# Substitutions in a minibinder against a DUF192 protein

The target was a DUF192 domain-containing protein from Actinomycetota.

Target sequence: MPWLLRDDKVLASVEVADSRSARRRGLLGRDGFEGVLLFEGTRSVHSVGMRFPIDVAFCDADMHVIKTMRVVPHRITVPVWSARHVLEAEAGSFARWGLTVGDQLEIRGEHPDH

Starting binder sequence: QNYGKVFKSKEDIEQFKAETRVIIKQFPDKMTKAQIAELYKLLDEADDDPKAYERILEILKEVFGMHN

All structures and effects on binding were computed from a model's view of the interface, not measured.

## E19D/V22E

In the binder's first helix, Glu19 formed a salt bridge with target Arg75 and a hydrogen bond to the Ile76 backbone, while Val22 grazed target Val78. The candidate was a better predicted binder and became the incumbent. Asp19 kept both polar links, and Glu22 remained peripheral. Target Arg75 traded a salt bridge with binder Asp12 for a hydrogen bond with Gln15. The shorter acid may have fitted this site better.

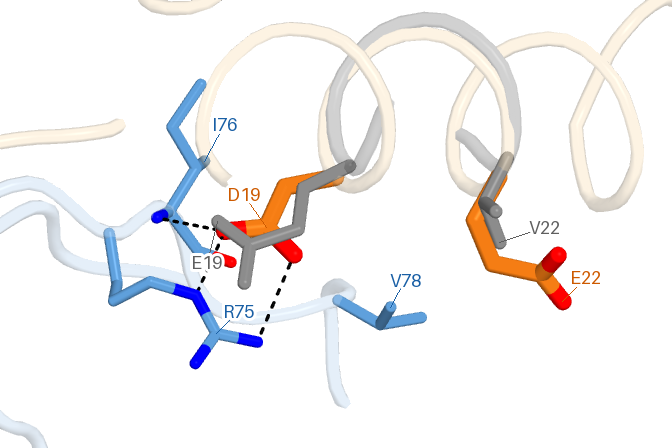
E19D/V22E beside target Arg75, Ile76 and Val78, with old side chains gray, new ones orange and target residues blue. In every panel, a dashed line is a polar contact in that particular model; the text goes by what most predictions agree on, which may be fewer bonds.

## T20V/N68Q

Binder Thr20 brushed target Ile76, and the terminal Asn68 hydrogen-bonded to the backbones of target Leu27, Leu28 and His46. The model judged this candidate more likely to bind, so both substitutions were kept. Val20 stayed marginal, while Gln68 lay against target Arg25, Leu28 and His46 without those bonds. The contacts did not explain the gain.

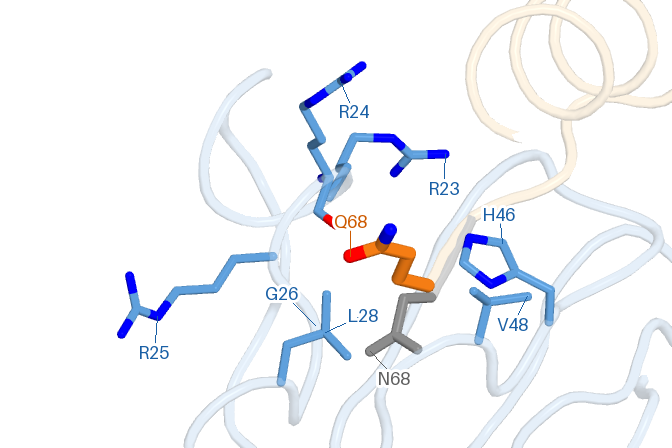
N68Q among target Arg25, Gly26, Leu28 and His46.

## F7Y/F27M

Two binder loop aromatics changed: Phe7, which rested on target Val48 and His74, and Phe27, which covered target Val78 and Pro79. Predicted binding fell sharply, and the incumbent stayed. Tyr7 only skimmed His74, and Met27 moved toward target Pro79 and Trp81. Binder Val6 also left Val48, suggesting that poorer coverage of this nonpolar spot contributed.

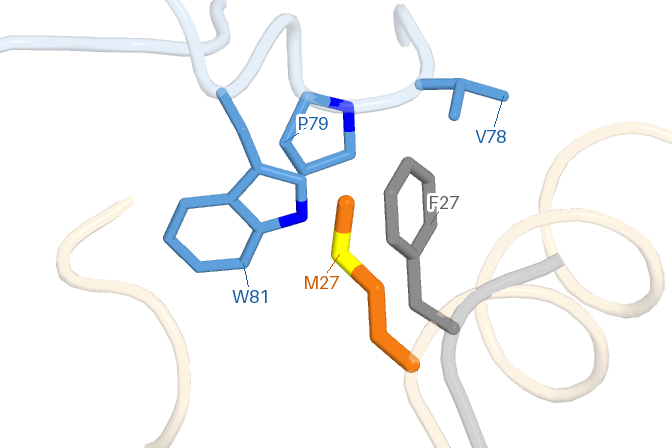
F27M beside target Val78, Pro79 and Trp81.

## E22A/Q68N

Binder Glu22 lay at the edge of target Val78, and Gln68 contacted target Arg25, Leu28 and His46. This pair gave a poorer predicted binder and was dropped. Ala22 had no stable contact, while Asn68 regained hydrogen bonds to the target's Leu27 and His46 backbones. Glutamine's longer reach may have mattered more than those bonds.

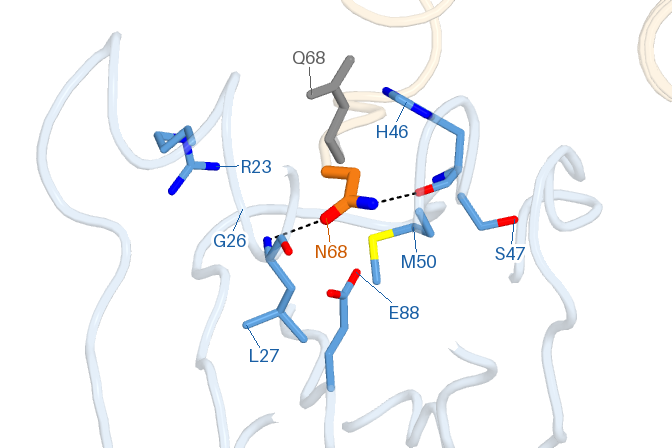
Q68N near target Gly26, Leu27 and His46.

## I23F/Q68F

From the first helix, binder Ile23 met target Ile76, Val78 and Pro79; Gln68 still sat against target Arg25, Leu28 and His46. By the model, the candidate was far less likely to bind, and it was discarded. Phe23 kept the same partners, but Phe68 touched only target Arg24. Either a displaced tail or crowding at position 23 could have been responsible.

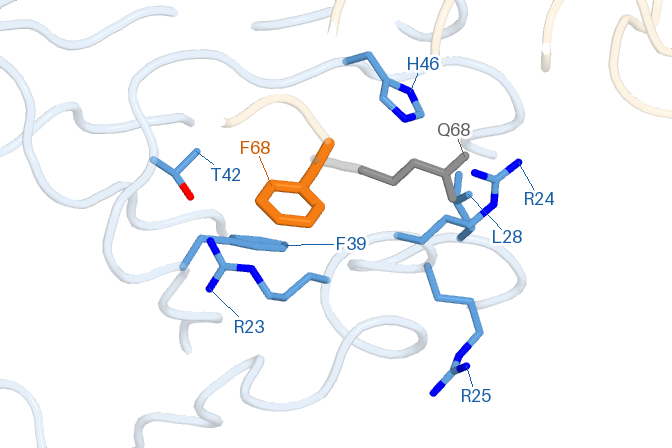
Q68F near target Arg24, Arg25, Leu28 and His46.

## V6H/G65S

Near opposite ends of the binder, Val6 leaned on target Val48 and Gly65 made a backbone hydrogen bond to target Thr42. The prediction worsened, leaving the incumbent in place. His6 only grazed target Gly49 and His74, as Ser65 did target Gly41 and Arg43. Binder Tyr53 and Leu57 also lost Val48, so the hydrophobic cluster around it had probably loosened.

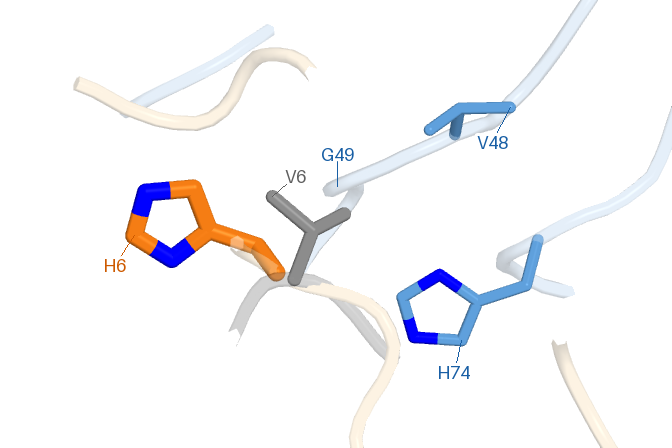
V6H beside target Val48, Gly49 and His74.

## Q15L/D48S

Binder Gln15, in the first helix, lay along target Arg75, whereas binder Asp48 occupied a loop with no lasting target contact. The result was a better predicted binder and the new incumbent. Leu15 stayed on Arg75, Ser48 remained uninvolved, and binder Phe27 gained target Trp81. Leucine may have suited the aliphatic stem of the arginine.

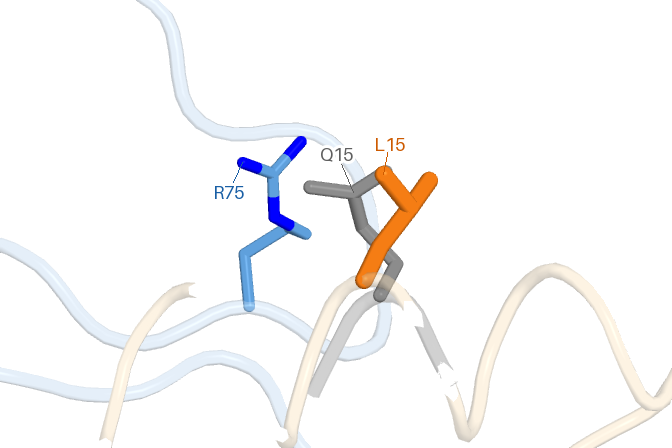
Q15L beside target Arg75.

## D19N/Q68N

Binder Asp19 paired with target Arg75 and bonded to the Ile76 backbone. Gln68 by now had broad target contacts, including hydrogen bonds to the backbones of Arg23, Leu27 and His46. Modelled binding became far less likely, and neither substitution was kept. Neutral Asn19 preserved the Ile76 bond but lost the salt bridge, while Asn68 merely brushed target Arg23 and Gly41. Both the missing charge and the looser tail were plausible causes.

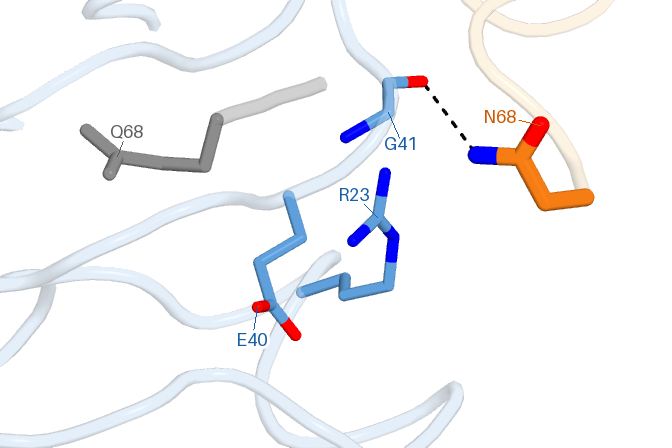
Q68N near target Arg23, Glu40 and Gly41, with the old binder laid onto the new pose.

## S9L/H67N

Binder Ser9 sat in a loop without a steady partner. In the tail, His67 contacted target Arg23 and Phe39 and paired backbones with His46. This candidate was far more likely to bind, by the model, and took over as incumbent. Asn67 settled against target Phe39, Val45 and Glu88, hydrogen-bonding to Glu88 and the backbones of Ser44 and His46. Binder Phe64 gained a backbone bond with target Arg43. Since Leu9 made no stable contact, the likelier explanation was that the small amide let the tail lie along the target like an added strand.

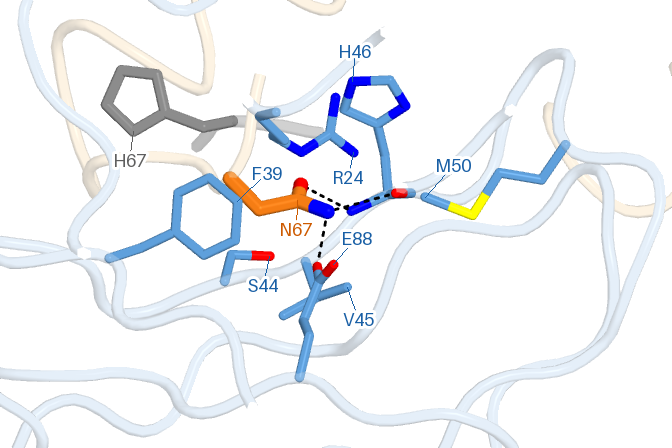
H67N among target Phe39, Ser44, Val45, His46 and Glu88.

## L60M/F64H

In the binder's third helix, Leu60 just reached target Ile76, while Phe64 covered target Pro79 and Trp81 and paired backbones with Arg43. The pair made a much poorer predicted binder and was set aside. Met60 engaged Ile76 more fully, but His64 left Pro79, touching target Ser44 and Trp81. Binder Gly65 and Met66 lost contacts too, suggesting that the more polar ring anchored the tail less well.

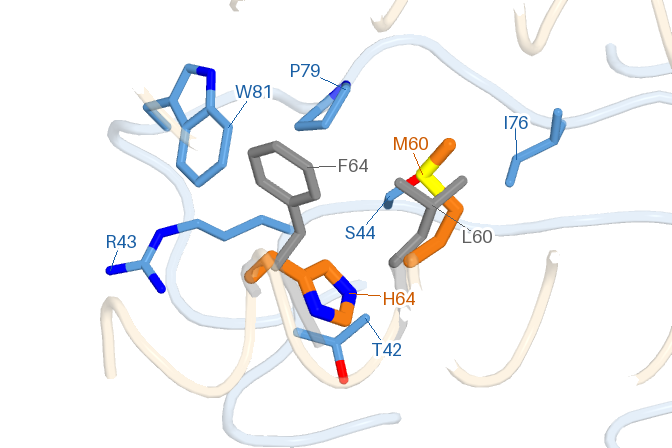
L60M/F64H near target Arg43, Ser44, Ile76, Pro79 and Trp81.

## Q26N/N67H

Binder Gln26 lightly touched target Val78 from the first helix, and Asn67 bonded to target Ser44, His46 and Glu88. The incumbent held, as predicted binding dropped steeply. Asn26 lost contact, and His67 returned to target Arg23, giving up Glu88. The binder's backbone pairing with Arg43 and Ser44 vanished, supporting the idea that asparagine kept the tail aligned.

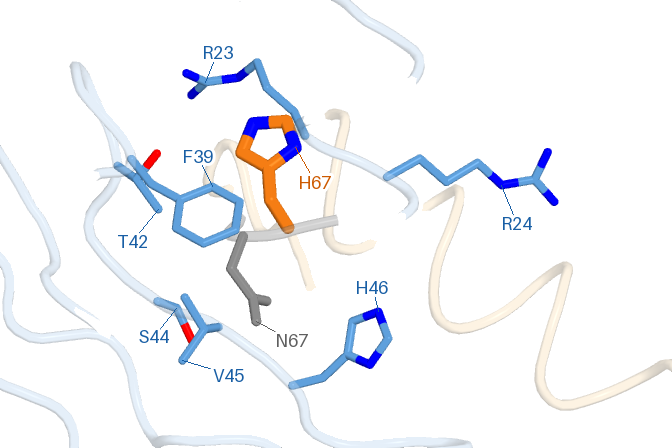
N67H near target Arg23, Phe39, Thr42 and His46.

## K30W/N67I

The binder's loop residue Lys30 rested on target Trp81, while Asn67 held its polar links to target Ser44, His46 and Glu88. The model rated this candidate much less likely to bind, and it was rejected. Trp30 retained Trp81. Ile67 fitted against target Arg23, Phe39, Thr42 and Val45, but the nearby backbone pairing was lost. Nonpolar contact apparently could not replace the amide's hydrogen bonds.

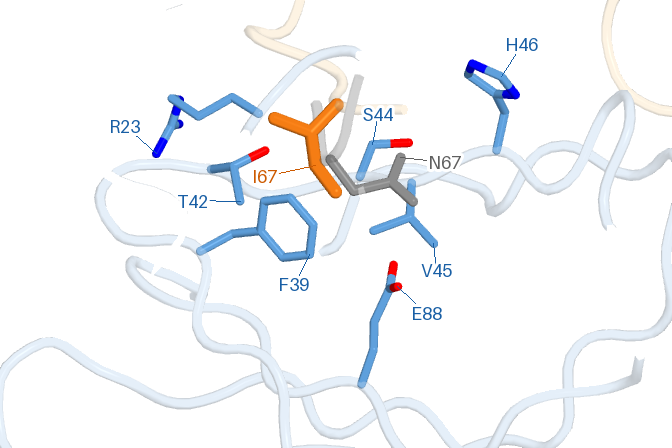
N67I among target Arg23, Phe39, Thr42, Val45 and Glu88.

## F16D/Y53R

Binder Phe16 and Tyr53 converged on target Val48 from the first and third helices, with Phe16 also meeting target Ile76. A far poorer predicted binder resulted and was not carried forward. The model could not place it reliably, so its contacts were unknown. Charged side chains probably disrupted the hydrophobic cluster, and perhaps the binder's own core.

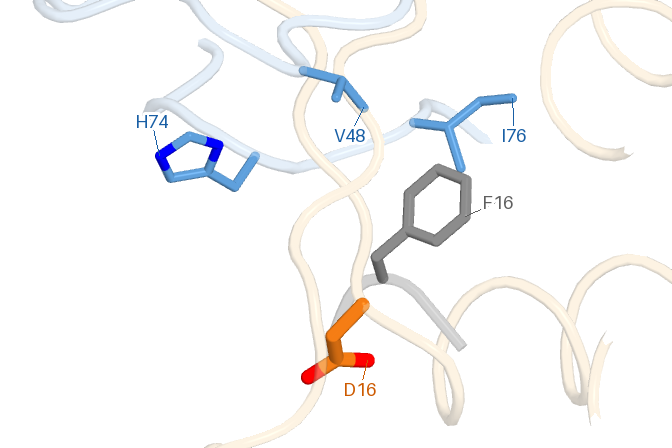
F16D laid onto the incumbent's pose, near target Val48, His74 and Ile76.

## D19L/K30M

Binder Asp19 linked target Arg75 and the Ile76 backbone, and Lys30 lay on target Trp81. The candidate fell far below the incumbent in predicted binding and was dropped. No dependable pose emerged. A leucine side chain can form neither a salt bridge nor a hydrogen bond, making position 19 the stronger suspect.

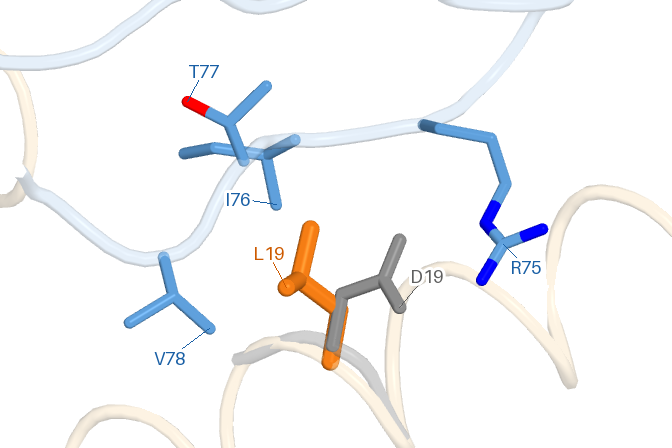
D19L laid onto the incumbent's pose, near target Arg75, Ile76, Thr77 and Val78.

## D19E/K30L

The same binder positions changed: Asp19, bonded to target Arg75 and Ile76, and Lys30, against target Trp81. By the model, binding was far less likely, so the incumbent remained. The pose shifted; Glu19 kept the salt bridge but lost the Ile76 bond, while Leu30 stayed on Trp81. Glutamate had made both links in the starting design, so its length may have mattered only in this setting, or losing Lys30 may have contributed.

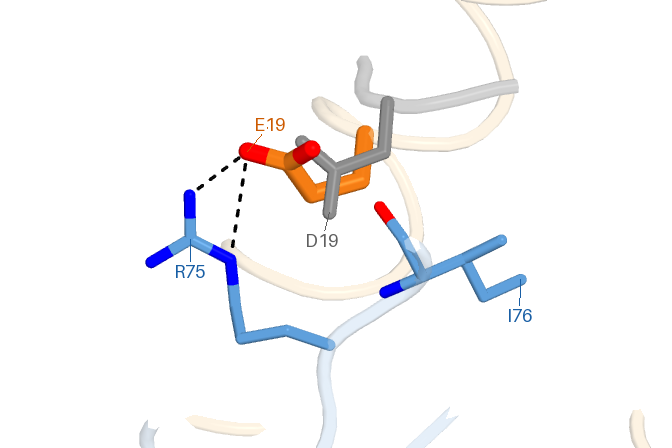
D19E beside target Arg75 and Ile76.

## D12W/V20Y

Along the binder's first helix, Asp12 touched target His74 and Val20 skimmed target Ile76. This much poorer predicted binder was also discarded. It had no reliable pose from which to read contacts, though the large aromatics may have crowded the helix against the target or the rest of the binder.

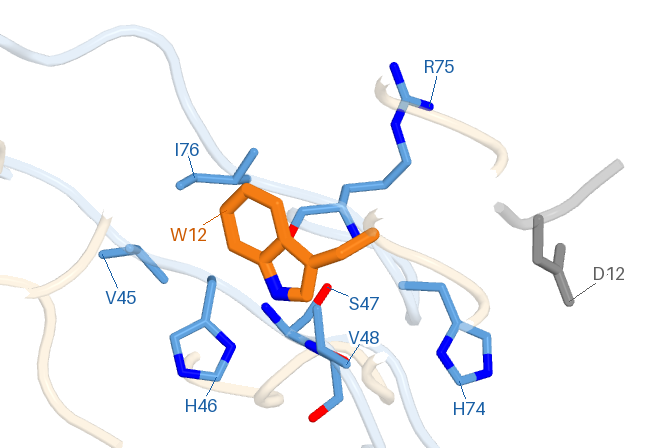
D12W laid onto the incumbent's pose, near target Val48, His74, Arg75 and Ile76.

## I23E/F64L

Binder Ile23 and Phe64 shared target Pro79, the former also touching Ile76 and the latter Trp81 and the Arg43 backbone. The model found the candidate far less likely to bind, and it was not kept. Its placement was uncertain. An acid on this nonpolar patch was probably costly, possibly compounded by loss of the aromatic ring.

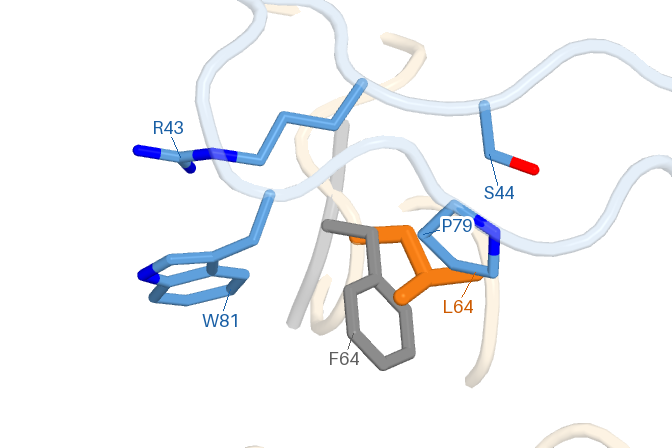
F64L laid onto the incumbent's pose, near target Arg43, Ser44, Pro79 and Trp81.

## I23M/F64Q

Binder Ile23 and Phe64, which together covered target Ile76, Pro79 and Trp81, were exchanged for flexible, uncharged residues. Predicted binding was far poorer, and the incumbent stood. Again the model settled on no trustworthy pose. Every candidate replacing Phe64 had fared badly, suggesting a need for its ring, although each carried a second substitution.

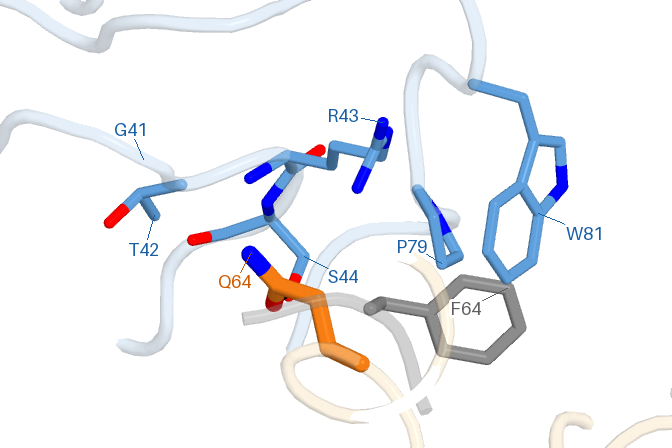
F64Q near target Arg43, Ser44, Pro79 and Trp81.

## The final design and what the predictions favored

The best design was the incumbent established by S9L/H67N. It carried S9L/Q15L/E19D/T20V/V22E/D48S/H67N/N68Q and was a far better predicted binder than the start, with a confidently modelled interface.

Final binder sequence: QNYGKVFKLKEDIELFKADVREIIKQFPDKMTKAQIAELYKLLDEADSDPKAYERILEILKEVFGMNQ

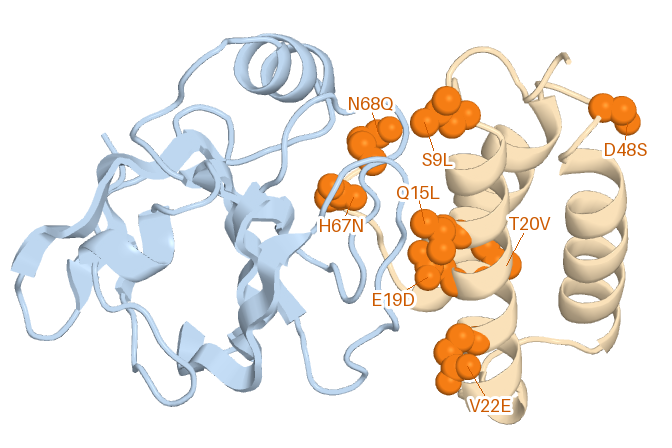
The final complex, with the target pale blue, the binder pale orange and side chains that differ from the start as orange spheres.

Because substitutions came in pairs, preferences at single positions remained inferences. The predictions favored hydrophobic cover over two target patches. Binder Val6, Phe7, Phe16, Tyr53 and Leu57 surrounded target Val48, while binder Ile23, Phe27 and Phe64 covered the stretch from target Ile76 to Trp81, with binder Lys30 alongside. At target Arg75, they favored a short acid at binder position 19 that also bonded to the Ile76 backbone, with leucine at position 15.

In the binder's tail, they favored backbone pairing with target Arg43 and Ser44, Met66 against target Val45, His46 and Ile76, asparagine at position 67 reaching target Glu88, and glutamine at position 68. They disfavored charged or more polar residues on the hydrophobic patches, added aromatic bulk in the first helix, loss of the acid at position 19, and histidine or isoleucine in place of Asn67.